Tuning a nanobody against a HIT family protein

The starting design is a nanobody that rests all three CDR loops on its target, a HIT family protein from the Bacteroidota/Chlorobiota group.

Target sequence: MKKEDCIFCNIESGAIILNNEMGFVIKDKYPQSKGHLLIIPNDHYENYFDLPEDIRNSLWDLADKAKLLCDSELSPPGYNININNGRSAGQIVMHAHIHLIPRYAK

Starting nanobody: QVQLVESGGGVVQPGRSLRLSCAASGFPIGSYRMGWYRQAPGKQRELVASIGVLGDYTNYADSVKGRFTISRDNSKNTMYLQMNSLKPEDTAVYYCARRELKFRRPLYTVDYWGQGTQVTVSS

This is the structural model for those sequences.
Amino acid sequence: MKKEDCIFCNIESGAIILNNEMGFVIKDKYPQSKGHLLIIPNDHYENYFDLPEDIRNSLWDLADKAKLLCDSELSPPGYNININNGRSAGQIVMHAHIHLIPRYAK
Amino acid sequence: QVQLVESGGGVVQPGRSLRLSCAASGFPIGSYRMGWYRQAPGKQRELVASIGVLGDYTNYADSVKGRFTISRDNSKNTMYLQMNSLKPEDTAVYYCARRELKFRRPLYTVDYWGQGTQVTVSS
Repeated sequence: MKKEDCIFCNIESGAIILNNEMGFVIKDKYPQSKGHLLIIPNDHYENYFDLPEDIRNSLWDLADKAKLLCDSELSPPGYNININNGRSAGQIVMHAHIHLIPRYAK
Repeated sequence: QVQLVESGGGVVQPGRSLRLSCAASGFPIGSYRMGWYRQAPGKQRELVASIGVLGDYTNYADSVKGRFTISRDNSKNTMYLQMNSLKPEDTAVYYCARRELKFRRPLYTVDYWGQGTQVTVSS
């Protein structure tokens, strides 16, 4: 399921740094930190809680791989994982996605 | 289909420079961790330099650190190896490689190789 006006449904293949059958990983355009990644399902769902179980599990497999990539290149001492669900929670792109945010010492 | 084509090799005198190019097709080069490897006669292929996907990450073998610089131009889908202050010990076939992340050791393996370009450093 794709939406014509959704930027995550229409992501350029050159932006994809990891993928599997049900999702992909890109760099956040406006990163909170160096190495901030987004894990995104192929299919359009606005809310993380609407994701089918198989898609949800596939995204966490990608998140594990994304974390390994960040470890190998950036070695951050910590990570935040954040999911914004709904505009009141700060969701701007209305296509479900998981933020992986490397964190460094102040 | 994935292809990696190296160019820029040749015969040079010690102390001179060469720039190797690796033209990639079938995939966007900026989305993959890439590397330059070399194989001297009678030796195993070794990693010379690698470049990451998440920022300015680069890594070099100790024998080339400070003399070689890996880079890429995503608009041309091309990776480069600038080789300065060349020594006879740098004589080898140089290979461009695409690296793949694995769950198991080794964490990264090469999934595609170029055909190689010869670099010969001799007086």

Numbering is sequential along each chain, with no antibody scheme, and residues are the nanobody's unless marked as target. In CDR1, Pro28 lies against target Gly14, whose backbone hydrogen-bonds with Ser31. In CDR2, Val53, Leu54 and Tyr57 gather around target Glu73. In CDR3, Leu101, Phe103 and Tyr108 meet the helical target residues Leu69, Lys65 and Ser72, respectively. All structures and binding effects here are computed, not measured.

1. What happens when Tyr57 goes to Arg, Glu100 to Gln and Phe103 to Val? Predicted binding is greatly reduced. Tyr57 lay against target Glu73 and Phe103 against target Lys65, while Glu100 had no lasting partner. The mutant cannot be placed reliably, and no single mutation can be blamed.

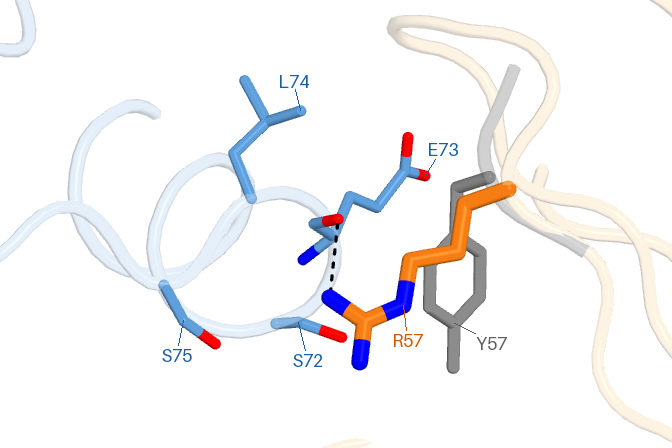
Tyr57 to Arg near target Glu73 and Leu74, with the old side chain gray, the new one orange and target residues blue. The close-ups each come from a single predicted structure, whose polar contacts are dashed; a bond that most other predictions lack is treated as absent in the text.

2. Does changing Tyr108 to His matter? Predicted binding is essentially unchanged, and Tyr stays. His gives up both the hydrogen bond and the packing with target Ser72, which suggests that these contribute little in the starting design.

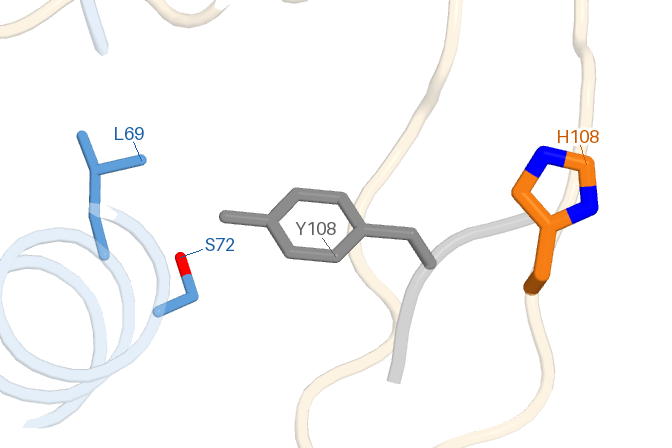
Tyr108 to His beside target Leu69 and Ser72.

3. How about Pro28 to Thr with Arg99 to Leu? Predicted binding is improved, making this mutant the running best. Thr28 meets target Gly14 as Pro did, and neither residue at 99 holds a contact. Val53 shifts its packing from target Leu69 to target Ile17, but the contacts offer no clear explanation.

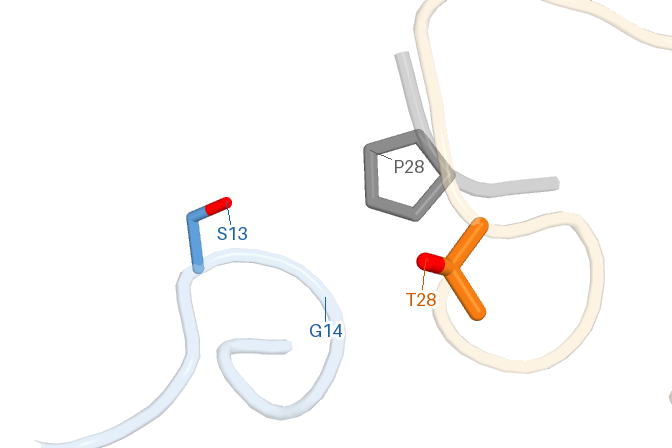
Pro28 to Thr beside target Ser13 and Gly14.

4. What does Arg33 to Leu do? The calculation strongly disfavors it. Arg33 hydrogen-bonded to target Ser72 and formed a salt bridge with target Glu73. A leucine side chain can do neither, which probably explains why the mutant finds no dependable placement.

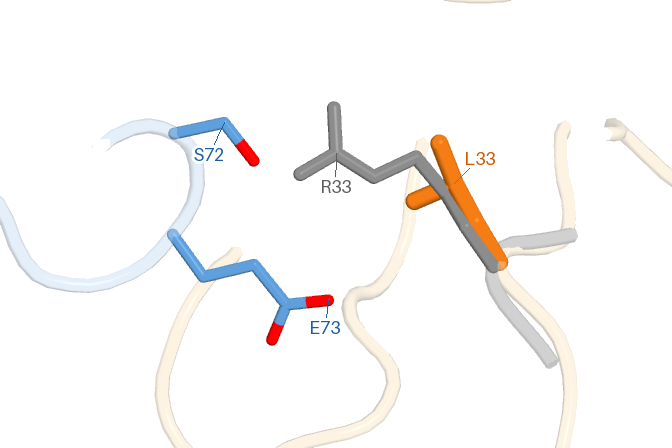
Arg33 to Leu facing target Ser72 and Glu73.

5. How does Val53 to Tyr fare alongside Tyr57 to Gly? Predicted binding is sharply reduced. Tyr53 keeps the backbone hydrogen bonds and adds packing against target Leu69 and Glu73. However, position 57 loses its contact with target Glu73, and Leu54 its backbone hydrogen bond there. These losses may outweigh the added packing.

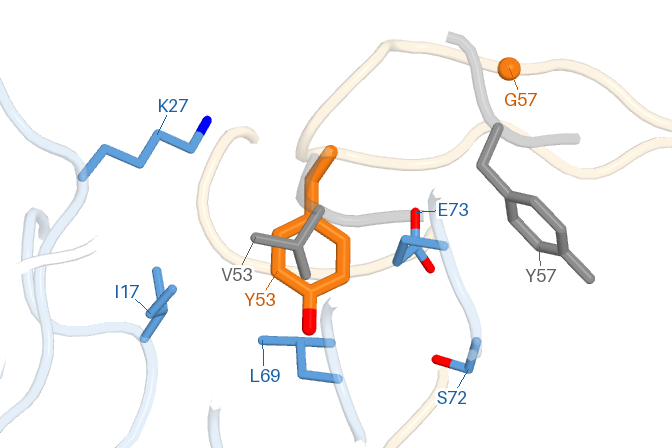
Val53 to Tyr and Tyr57 to Gly among target Ile17, Lys27, Leu69 and Glu73.

6. What follows from Arg33 to Gly, Gly52 to Val and Phe103 to Trp? This mutant is heavily disfavored by the calculation and has no convincing pose. Gly cannot replace the salt bridge to target Glu73, a likely cost. Gly52 grazed that same residue and Phe103 covered target Lys65 and Leu68, so their replacements may also contribute.

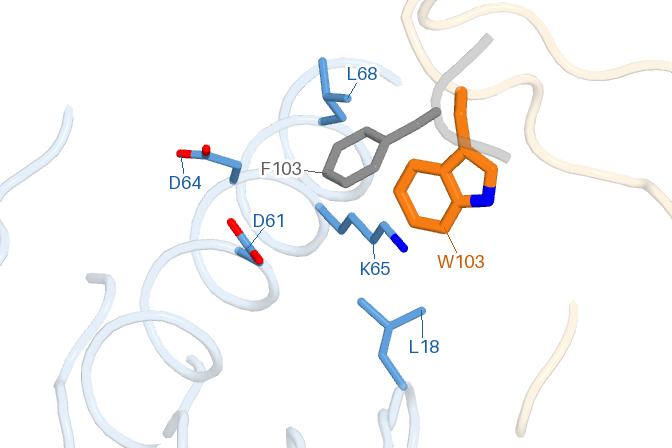
Phe103 to Trp near target Asp61, Asp64, Lys65 and Leu68.

7. What if Thr28 returns to Pro, with Ser31 to Gly and Gly55 to Leu? Predicted binding is greatly reduced, and the placement becomes uncertain. Ser31 hydrogen-bonded to the backbone of target Gly14 and leaned on target Ile17, while Gly55 brushed target Lys34. Removing the hydroxyl or adding a bulky hydrophobic group could each hurt.

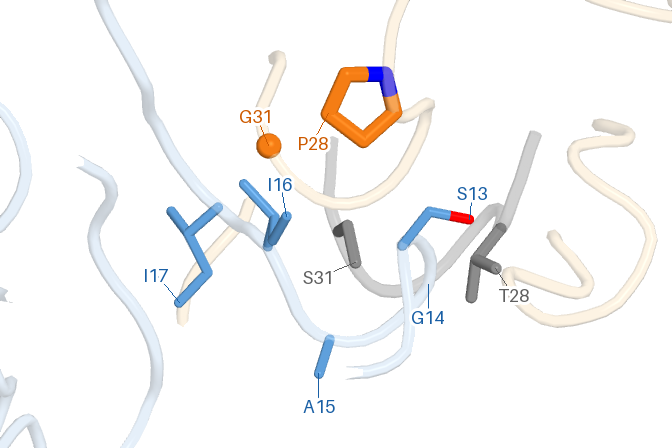
Ser31 to Gly and Thr28 to Pro along target Ser13 through Ile17.

8. Where do Ser31 to Pro and Phe103 to Glu lead? To much reduced predicted binding. Pro31 touches target Ile16 and Ile17, but both CDR1 contacts with target Gly14 disappear. Glu103 gains a salt bridge to target Lys65 yet leaves target Leu68, and nearby target Asp61 and Asp64 may repel it.

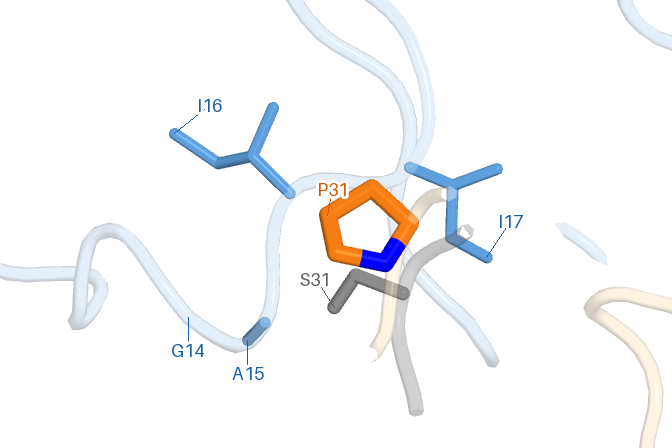
Ser31 to Pro beside target Gly14, Ile16 and Ile17.

9. Do Asp56 to Gly and Tyr57 to Arg make a difference? Predicted binding stays about level, so neither is kept. Arg57 only skims target Glu73, where Tyr packed, and position 56 remains peripheral. A new backbone hydrogen bond between Gly55 and target Lys34 may compensate.

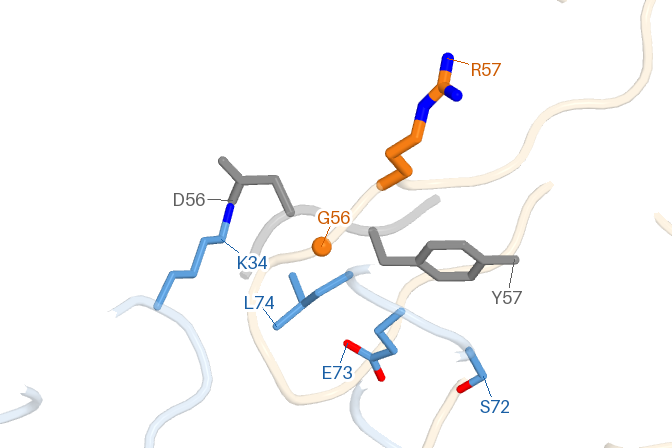
Asp56 to Gly and Tyr57 to Arg near target Lys34, Glu73 and Leu74.

10. What comes of Gly55 to Tyr with Asp56 to Tyr? The pair is strongly disfavored by the calculation. Both original residues made only glancing contact with target Lys34, and the mutant has no trustworthy pose. Two adjacent rings may crowd or reshape this turn of CDR2.

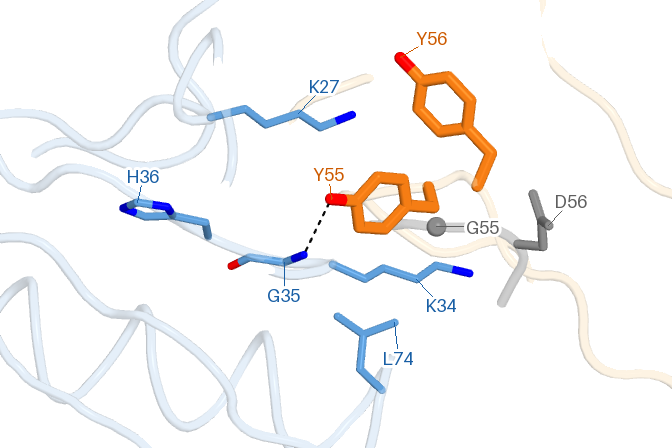
Gly55 to Tyr and Asp56 to Tyr near target Lys27, Lys34 and Leu74.

11. And Gly52 to Lys alone? Predicted binding is severely reduced. Gly52 sits just within reach of target Glu73, so a positive charge might seem attractive, but no reliable complex emerges. The position probably lacks room for a long side chain, or needs glycine's backbone freedom.

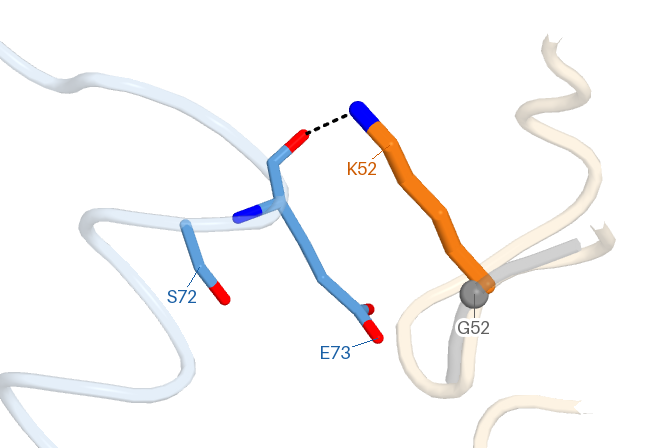
Gly52 to Lys beside target Ser72 and Glu73.

12. How do Ser31 to Gly, Arg33 to Tyr and Phe103 to Val perform together? The calculation disfavors them by a wide margin and settles on no clear pose. The original side chains held target Gly14, Glu73 and Lys65, respectively, so three parts of the interface are plausibly disturbed at once.

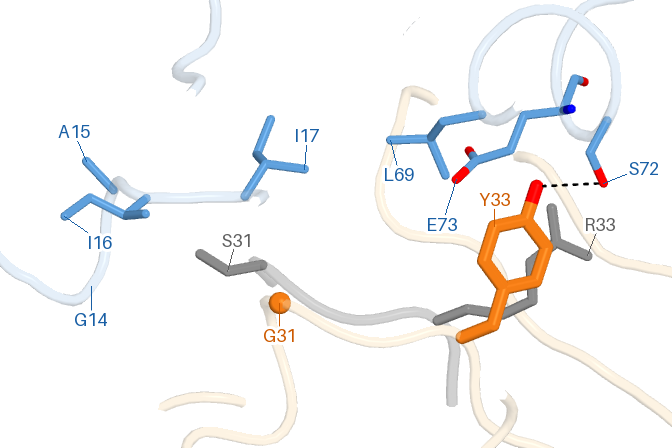
Arg33 to Tyr and Ser31 to Gly with target Gly14, Ile17, Ser72 and Glu73.

13. What about Asp56 to Trp with Tyr57 to Arg? Predicted binding is greatly reduced. Asp56 grazed target Lys34 and Tyr57 rested on target Glu73, whereas their replacements cannot be located with confidence. Mutant 9 differs only in having Gly56, which points to Trp, perhaps through its bulk.

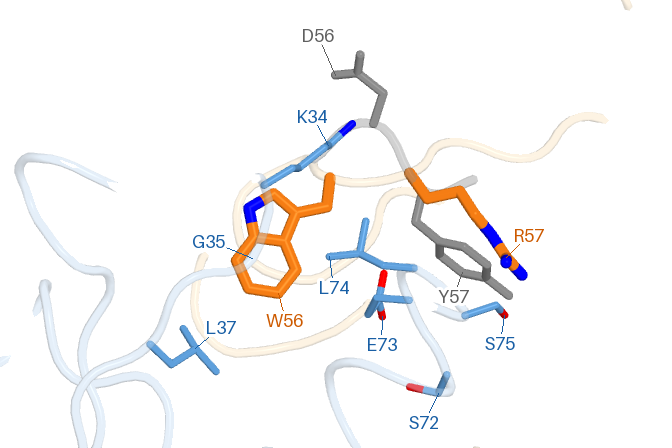
Asp56 to Trp and Tyr57 to Arg near target Lys34, Glu73 and Leu74.

14. What is the effect of Arg33 to Phe with Asp56 to Tyr? Predicted binding is reduced. Phe33 lies against target Leu69 and Glu73, and Tyr56 against target Lys34, Glu73 and Leu74. But the arginine's salt bridge and hydrogen bond are gone, and CDR1 lets go of target Gly14. Extra packing apparently cannot make up for these losses.

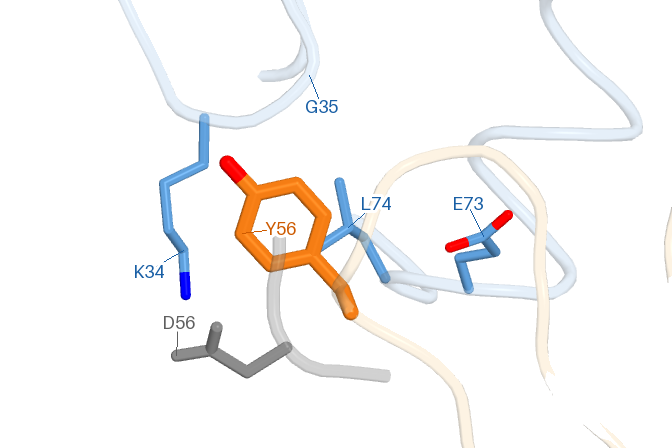
Asp56 to Tyr among target Lys34, Glu73 and Leu74.

15. How does Phe103 to Lys turn out? It is favored by the calculation and joins the running best. Lys103 preserves the packing against target Lys65 and Leu68 and adds salt bridges to target Asp61 and Asp64. A hydrocarbon stem with a positive tip seems to suit this partly greasy, partly acidic helix face.

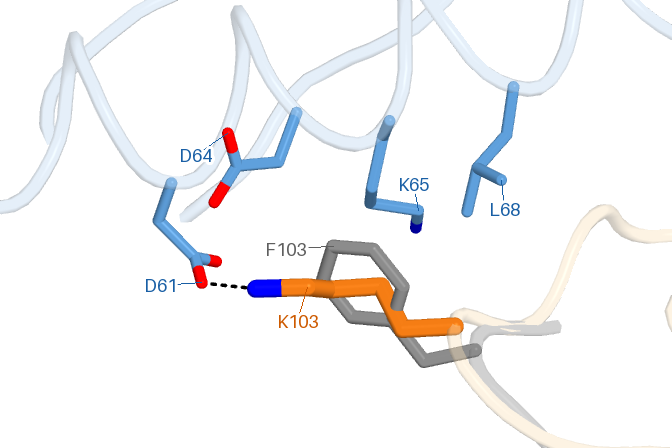
Phe103 to Lys with target Asp61, Asp64, Lys65 and Leu68.

16. What do Gly55 to Asp, Lys102 to Arg and Tyr108 to Trp bring? Predicted binding is improved, and all three are carried forward. Tyr108 had come to touch the target only lightly, whereas Trp108 presses against target Leu69 and Ser72 and hydrogen-bonds to the latter. Asp55 has no regular partner, and Arg102, like Lys, just brushes target Leu68. The larger ring may help, but its effect is not isolated.

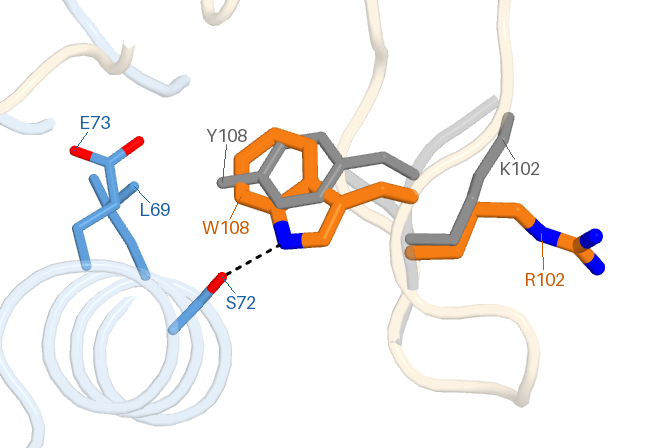
Tyr108 to Trp and Lys102 to Arg with target Leu69, Ser72 and Glu73.

17. What results from Leu101 to His? Predicted binding is sharply reduced, so Leu stays. Leu101 nestled among target Lys65, Leu68 and Leu69, with a backbone hydrogen bond to the first. The mutant lacks a credible pose, probably because a polar ring fits this hydrophobic patch poorly.

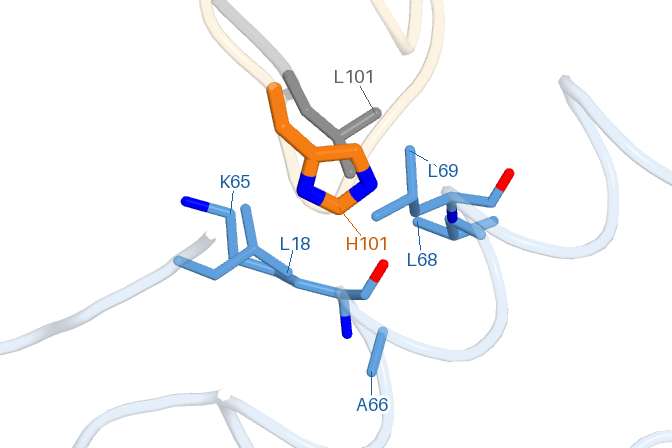
Leu101 to His, laid onto the earlier design's pose, near target Lys65, Leu68 and Leu69.

The best design overall is mutant 16, with predicted binding greatly improved over the start. It carries Pro28 to Thr, Gly55 to Asp, Arg99 to Leu, Lys102 to Arg, Phe103 to Lys and Tyr108 to Trp.

Final nanobody: QVQLVESGGGVVQPGRSLRLSCAASGFTIGSYRMGWYRQAPGKQRELVASIGVLDDYTNYADSVKGRFTISRDNSKNTMYLQMNSLKPEDTAVYYCARLELRKRRPLWTVDYWGQGTQVTVSS

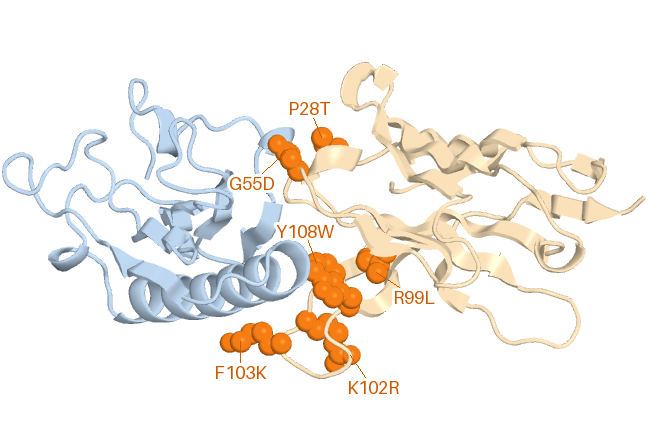
The final complex, with the target pale blue, the nanobody pale orange and side chains that differ from the start as orange spheres.

Against this target, the predictions favor positive charges that reach acidic helix residues, with hydrophobic packing between them. Arg33 pairs with target Glu73, Lys103 pairs with target Asp61 and Asp64, and Leu101 covers target Leu68 and Leu69. Single mutations support all three choices, as well as Gly at 52.

The favored interface also includes a small hydroxyl side chain at 31 for the backbone of target Gly14, aliphatic Val53 and Leu54 with their backbone hydrogen bonds to target Glu73, and aromatic rings at 57 and 108, though the evidence for each is less direct. The predictions argue against trading Arg33 for packing, putting a polar ring at 101 or enlarging position 52. More tentatively, they discourage an acid at 103 and bulky hydrophobic residues at 55 and 56.